Designing a small helical binder for a Maricaulis hemerythrin domain

A methionine sits on a helical face of our target, with leucines and histidines for neighbors, and its long, flexible side chain offers a binder something greasy to close around. The target is a hemerythrin domain-containing protein from Maricaulis sp. Every structure and binding outcome here comes from a model, and none has been measured.

Our target: MPDIFERIRQDHDAARQLVDEIESTTERAGKKRDELFETFKIELWAHNRVEEATFYARLESKGEDEESLEAKNEHHMLNSLIEELDTMPKDNVEWSQKFHAFAELLSHHMEEEEEEFFDLGRQVFSSSETEILGKEFDSRKDAVKSAIAPVE

Our starting minibinder, 94 residues long: DEEEERYKLIKEDAEEIERLLKKGKNGKLSRKEISELIRLLFRMFARISISNDPGNDEFWSIFFRLLDELMGILSKEKKRDRDDDDDDRKRRRR

In silico complex, binder last:
């Protein structure tokens, strides 16, 4: 049964795989790129929202407000870039180049979480809290995705 | 004061980002330099975001310009590093 750290890593690995799939498309495959990007956008938004509601909310309750705010600000920056990418036509090389640069920033953010912020969580969370948060993350992620991205 | 110190730190981050971006436009950046650019960009963002000060508007304008330049360099530097490594290995077989 995954704790909150492993659960978040699972999402990060899924995000890395979606990034690889999107970067494998060419501008001639614009419809496929659109579909993959829509999935990625919803997945990342839901992930960040739930991460804030579980992991970072619990960090705040332990008095680690500054680190939680920093992570939320990074989510805001990444969300702004995603929205910009969403408004651009996707059947051209400019989009793919910008998405690649975004992916580098996303990779840095996820690595920072997995190294620095997880280490902070391990210092302040009990073992039972990490298991409870992992289950809460799962439940919230399913609910948020069902509310905003029904599968067709 | 604290606001003036924050502004000074934001400017220092912006200046170092600009220096590295200029180097990247004129040549190649090392992996360490690319990692430093990304770190500085996130730090600059965080420092601007600490407060909703009206003076931030100028820093946001600078930030988004630097972000756009970094994204352009990151896209090209990543491709070149990958291609160069592959070409080196294949040419050694001659």
């Amino acid at each position: 049964m995954p704790d909150i750290f492993e659960r978040i890593r699972q999402d990060h690995d899924a995000a890395r795989q979606l990034v690889d799939e999107i970067e494998s498309t060419t501008e001639r495959a614009g419809k496929k790129r659109d579909e993959l990007f829509e999935t990625f956008k919803i997945e990342l938004w839901a992930h960040n929202r739930v991460e804030e509601a579980t992991f970072y909310a619990r960090l705040e309750s332990k008095g680690e407000d500054e680190e939680s705010l920093e992570a939320k600000n990074e989510h805001h920056m990444l969300n702004s870039l995603i929205e910009e990418l969403d408004t651009m036509p996707k059947d051209n090389v400019e989009w793919s180049q910008k998405f690649h640069a975004f992916a580098e920033l996303l990779s840095h953010h996820m690595e920072e979480e997995e190294e620095e912020f997880f280490d902070l969580g391990r210092q302040v969370f009990s073992s039972s809290e990490t298991e409870i948060l992992g289950k809460e993350f799962d439940s919230r992620k399913d609910a948020v995705k069902s509310a905003i991205a029904p599968v067709e | 004061d604290e606001e003036e110190e924050r502004y000074k730190l934001i400017k220092e981050d912006a200046e170092e980002i600009e220096r590295l971006l200029k180097k990247g436009k004129n040549g190649k950046l090392s992996r360490k330099e690319i990692s430093e650019l990304i770190r500085l960009l996130f730090r600059m963002f965080a420092r601007i975001s600490i407060s909703n000060d009206p003076g931030n508007d100028e820093f946001w304008s600078i930030f988004f310009r630097l972000l756009d330049e970094l994204m352009g360099i990151l896209s090209k530097e990543k491709k070149r590093d990958r291609d160069d490594d592959d070409d080196d290995r294949k040419r050694r077989r001659r």

The methionine is M77. At the start, the binder meets it with F42 and F45 from its second helix and F63 from its third. Farther along that third helix, M71 and L74 lie against the target's A101. Substitutions are always in the binder, and the residues they contact are the target's. Each variant is built on the best design so far, the incumbent, and compared with it.

1. We begin with F42->Q and L67->M. F42, on the second helix, rests against the target's E74 and M77, while L67, on the third, just grazes L81 and L105. Predicted binding goes down. The model cannot place this variant reliably, so we have no new contacts to read. A polar amide is probably a poor replacement for a ring beside methionine, though either substitution could be responsible.

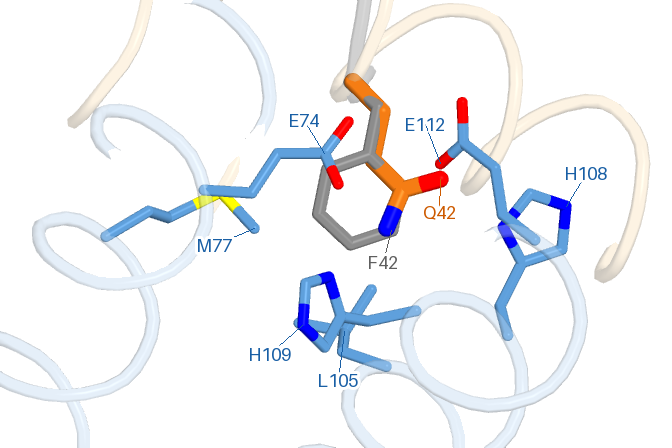
F42->Q near target E74, M77 and L105, with the old side chain in gray, the new one in orange and target residues in blue. In every panel, a dashed line is a polar contact in that particular model; some don't hold up in repeat predictions, and the text doesn't count them.

2. Next come F45->I and S75->E. F45 lies against the target's N73 and M77, and S75, on the third helix, hydrogen-bonds to the backbone of Q97. This variant underperforms the incumbent in the prediction. Again the placement is uncertain. Isoleucine lacks the ring's broad face, and glutamate cannot donate serine's hydrogen bond, so both are plausible liabilities.

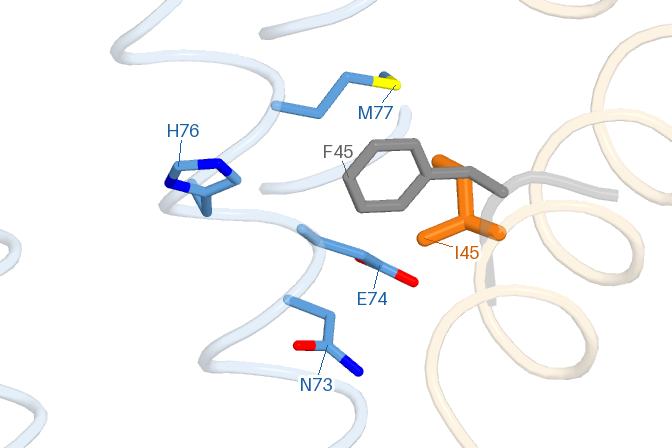
F45->I, with the variant laid onto the earlier design's pose, beside target N73, E74, H76 and M77.

3. Now take L41->V, on the second helix, with D88->P, in a loop near the binder's end. Neither old residue holds a steady contact with the target. The computed verdict is greatly improved binding, and both substitutions are carried forward. V41 settles against the target's M77, while P88 stays out of contact. In the loop after the third helix, the binder's E77 gains a backbone hydrogen bond to H100, as K78 loosens its hold on that histidine. The shorter valine may let the helix seat better, but we cannot separate its effect from the proline's.

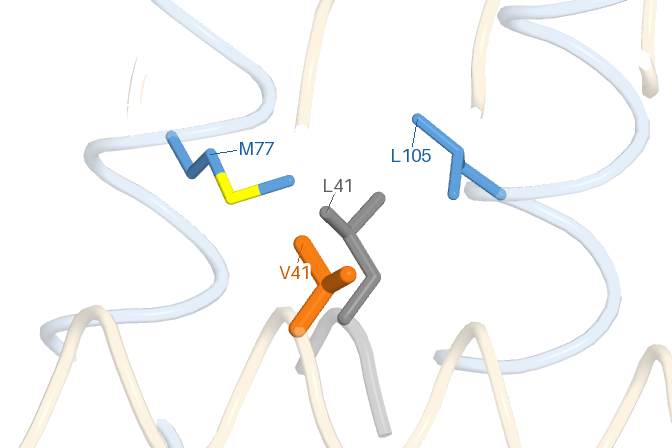
L41->V with target M77 and L105.

4. From this new incumbent, we try S75->H and K78->T. S75 now nestles against the target's Q97, and K78 only brushes H100. Swap these in and the binder ends up far weaker, by prediction. No dependable pose emerges. Since the lysine makes so little contact, my suspicion falls on fitting a bulky histidine into a serine's space.

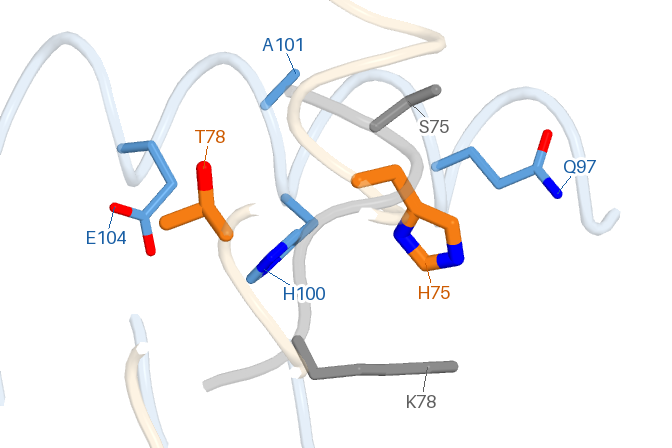
S75->H and K78->T near target Q97, H100, A101 and E104.

5. Consider M71->Q and E77->S. The binder's M71 reaches across the target's L81, K98, A101 and L105, and its E77 makes that backbone bond to H100. Modelled binding drops sharply. Q71 keeps K98 and A101 but loses both leucines, S77 has no steady contact, and the pose shifts, taking S75 off Q97. Glutamine is about as long as methionine, so its polarity is the likely problem against the leucines, although the lost loop bond may also count.

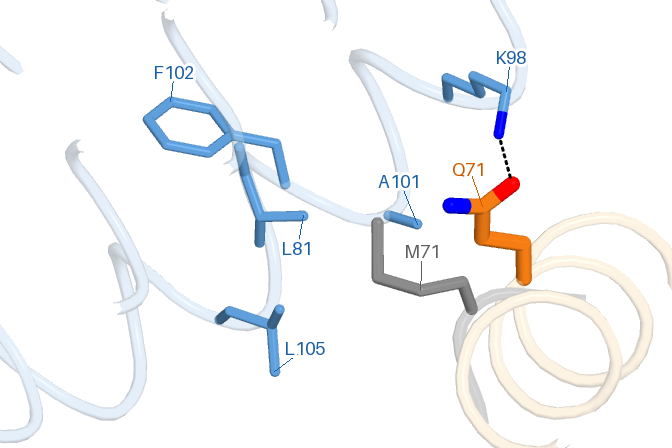
M71->Q among target L81, K98, A101, F102 and L105.

6. We turn to F42->V and L67->K. F42 covers the target's E74 and M77, and L67 lightly touches M77. This binder is expected to fall short of the incumbent. V42 retains only E74. K67 finds a salt bridge with E84, while the binder's S35 loses its backbone hydrogen bond to H108. Valine seems too short to cover the methionine, and the new charge pair evidently does not make up for the losses.

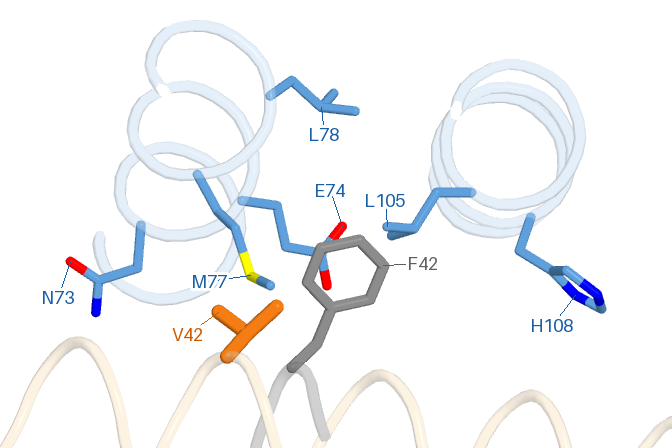
F42->V with target E74, M77, L78, L105 and H108.

7. Here we pair L74->V with K78->V. The binder's L74, on the third helix, sits against the target's A101, E104 and L105, and K78 skims H100. The model's call is much weaker binding. It offers no trustworthy pose. Valine has less reach than leucine and is less comfortable in a helix, which makes position 74 the likelier source of trouble.

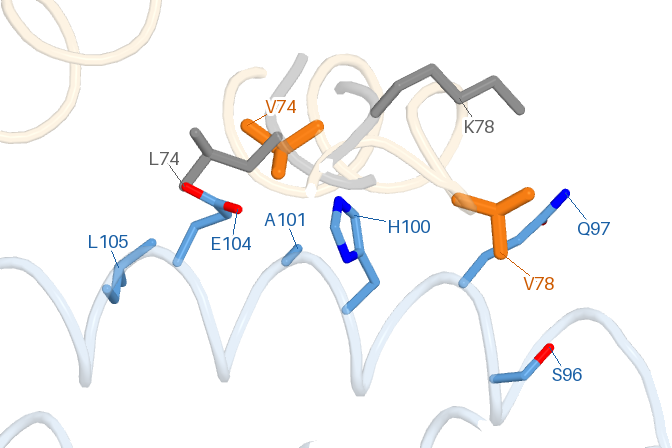
L74->V and K78->V near target H100, A101, E104 and L105.

8. Then we have G27->R and A46->G. G27 is in a loop with no steady target contact, and A46, on the second helix, touches the target's N73. Make these substitutions and we get a stronger predicted binder, so both stay. R27 makes no steady contact either, and G46 only grazes N73. The contacts do not explain this gain.

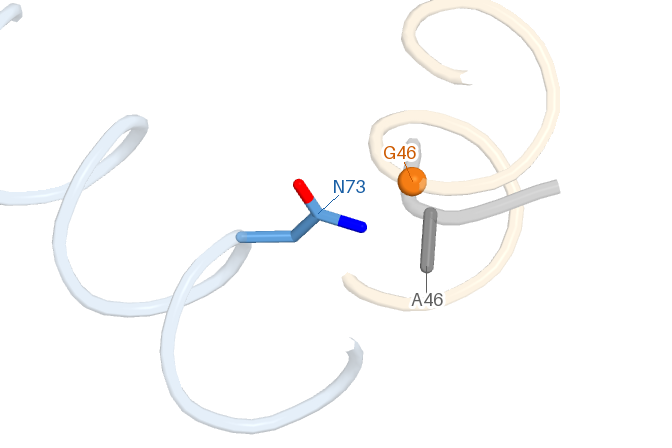
A46->G beside target N73.

9. On that background come F45->Y and S49->R, a turn apart on the second helix. F45 lies against the target's N73, H76 and M77, and S49 scarcely reaches N73. Predicted binding goes up, and this variant becomes the incumbent. Y45 keeps its ring against H76 and M77 and adds a hydrogen bond to H76. R49 lies along H76 and hydrogen-bonds to both it and N73. Elsewhere, the binder's F42 picks up L105 and H109, and its K79 meets E23. Together, the new side chains appear to satisfy the site's polar rim while keeping the methionine covered.

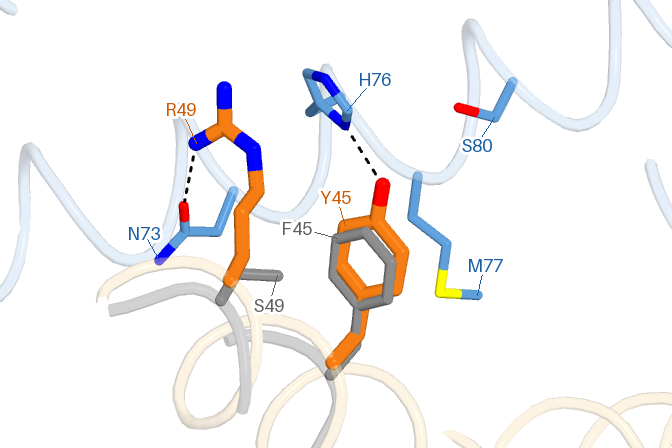
F45->Y and S49->R with target N73, H76, M77 and S80.

10. Over on the third helix, we try M71->I and L74->M. M71 contacts the target's L81, K98 and A101, and L74 contacts A101, E104 and L105. In the model, this variant underperforms the incumbent. M74 keeps the leucine's partners, but I71 no longer reaches L81. The binder's loop also lets go in two places, E77 from H100 and K79 from E23. Both substitutions are hydrophobic, so shape probably matters too, and I71 gives up L81 just as Q71 does.

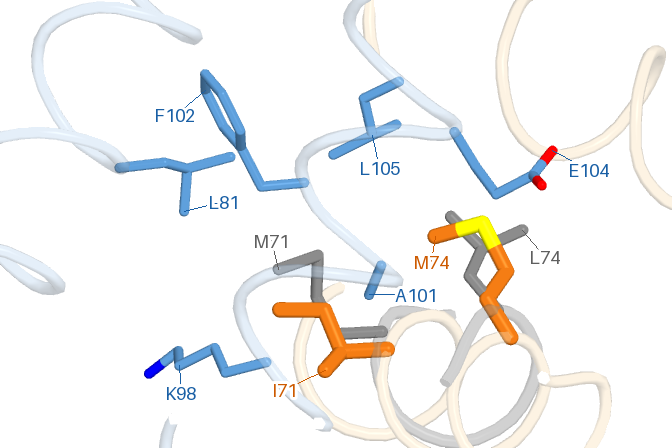
L74->M and M71->I with target L81, K98, A101, E104 and L105.

11. Next are Y7->Q and V41->I. Y7, on the first helix, has no steady target contact, and V41 rests on the target's M77. The computed binding is essentially unchanged, so the incumbent stays. Q7 remains out of contact, and I41 touches M77 only lightly. Position 41 seems to accept either of these side chains, both of which branch close to the backbone.

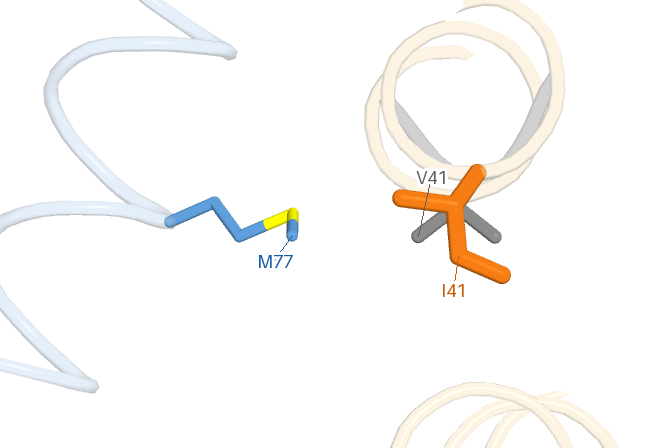
V41->I beside target M77.

12. Now we try S35->K and F42->W. S35, on the second helix, hydrogen-bonds to the target's H108, including through the backbone. F42 by now contacts E74, M77, L78, L105 and H109. Put these in and the binder is predicted to be weaker. K35 leans on H108 without those hydrogen bonds. W42 trades the H109 contact for a hydrogen bond to H108 and keeps the rest, while the binder's Y45 gains contact with N73. The lost serine bonds, an oversized ring, or both could account for the decline.

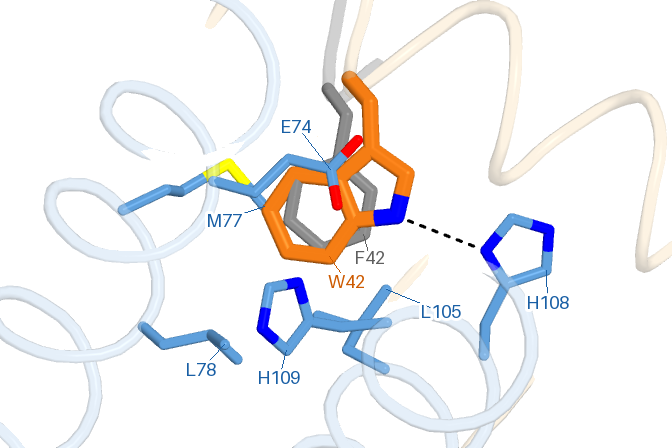
F42->W among target E74, M77, L78, L105, H108 and H109.

13. Take Y45->F with R82->Q. Y45 lies against the target's H76 and M77 and hydrogen-bonds to H76, while R82, on the fourth helix, has no steady contact. Modelled binding goes down. F45 touches N73, H76 and M77 but cannot make the hydrogen bond, and Q82 stays clear of the target. This is our best hint that the tyrosine hydroxyl contributes, although it is not the only thing changed.

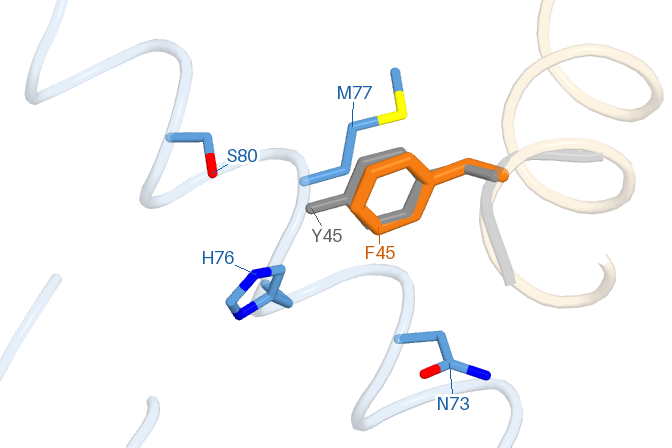
Y45->F with target N73, H76, M77 and S80.

14. We come to F42->H and R80->M. F42 fills the space bounded by the target's E74, M77, L78, L105 and H109. The binder's R80, in the loop, lies along E104 and forms a salt bridge with E111. This variant is computed to bind less well than the incumbent. H42 keeps only E74 and M77, and M80 has no steady partner. A smaller, polar ring probably suits the leucines poorly, and methionine has no charge to offer the glutamates.

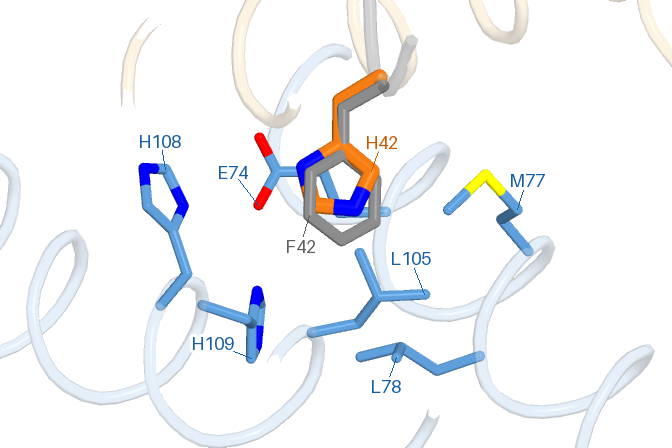
F42->H among target E74, M77, L78, L105, H108 and H109.

15. Consider R39->A and K78->L. R39, on the second helix, brushes the target's H108, and K78 brushes H100 and E104. The prediction is about level with the incumbent, which we keep. Both replacements make the same glancing contacts, and the binder's R31 loses a salt bridge to E104 at no apparent cost. The lysine looks dispensable, which adds to the suspicion on S75->H and L74->V in the earlier pairs.

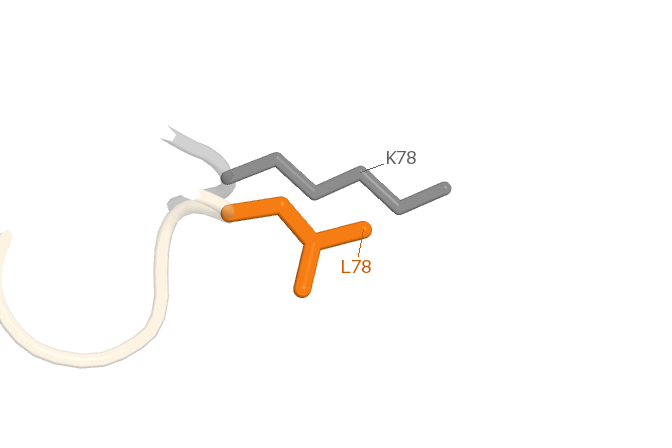
K78->L, with no target residue close enough to be drawn.

16. Next we pair R39->N with K79->H. R39 skims the target's H108, while K79, in the loop, touches E23 and H100 and hydrogen-bonds to the backbone of E23. Swap these in and the binder is expected to bind much like the incumbent, so neither is retained. N39 gains a hydrogen bond to H108, and H79 hydrogen-bonds to E23 but gives up H100. These edge contacts may simply be interchangeable, since water competes for exposed polar groups.

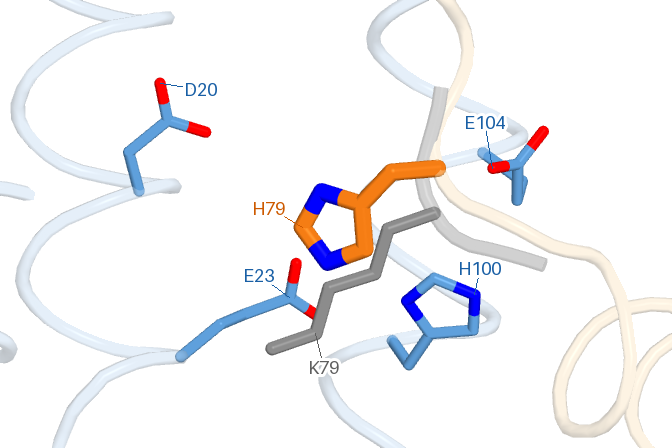
K79->H near target D20, E23, H100 and E104.

17. Here are L70->I and R82->W. L70, on the third helix, just reaches the target's L105, and R82 has no steady contact. Predicted binding stays put, and so does the incumbent. Neither new residue engages the target steadily, though the binder's E77 now touches E104. Even a large ring apparently adds little at a position that misses the target.

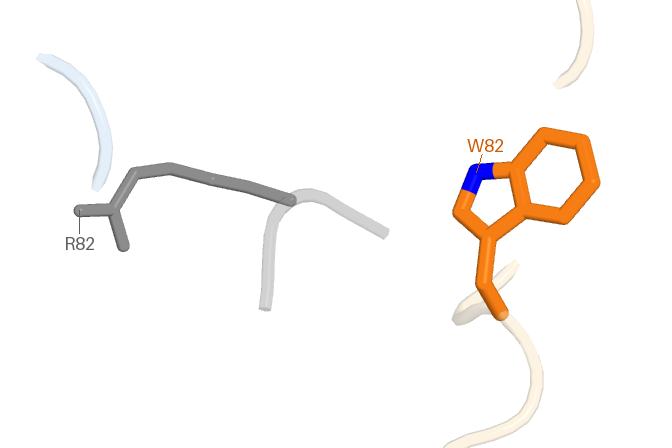
R82->W, with the old binder laid onto the new pose and no target residue close enough to be drawn.

The best design overall is variant 9, carrying G27->R, L41->V, F45->Y, A46->G, S49->R and D88->P. It is predicted to bind far better than the start, and the model is confident in its interface.

Its sequence: DEEEERYKLIKEDAEEIERLLKKGKNRKLSRKEISELIRLVFRMYGRIRISNDPGNDEFWSIFFRLLDELMGILSKEKKRDRDDDDDPRKRRRR

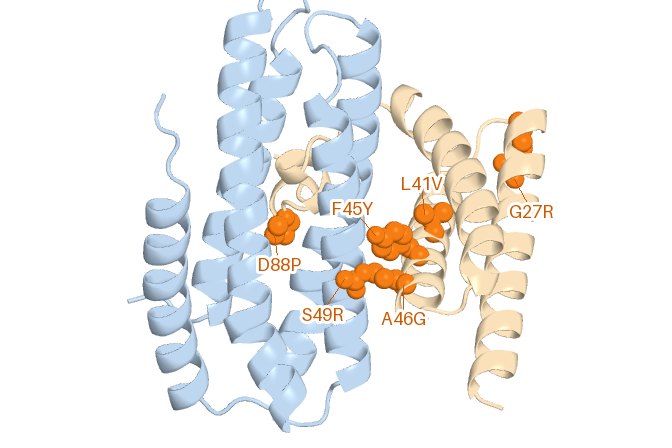
The whole final complex, with the target in pale blue, the binder in pale orange and side chains that differ from the start as orange spheres.

So what does this target want? Substitutions come in pairs here, so single-position lessons are inferences. The predictions favor a hydrophobic cover over the target's M77 and neighboring leucines: valine or isoleucine at binder position 41, phenylalanine at 42 and a ring at 45, with I38 against L105 and H108. At the polar rim, they favor the binder's Y45 and R49 hydrogen-bonding to the target's H76, with R49 also reaching N73.

On the third helix, they favor the long, unbranched M71 reaching the target's L81, a leucine at 74 over A101 and L105, and a small serine at 75 beside Q97. The binder's S35 bonds to H108, its E77 backbone bond to H100 and its R80 salt bridge to E111 also look worth keeping, while positions 39, 78, 79 and 82 appear more forgiving.

The predictions argue against smaller, larger or polar replacements at binder position 42, polar or branched ones at 71, a shorter side chain at 74, and bulk or negative charge at 75. Nor do they favor giving up the hydrophobic cover in exchange for a new polar contact at the edge.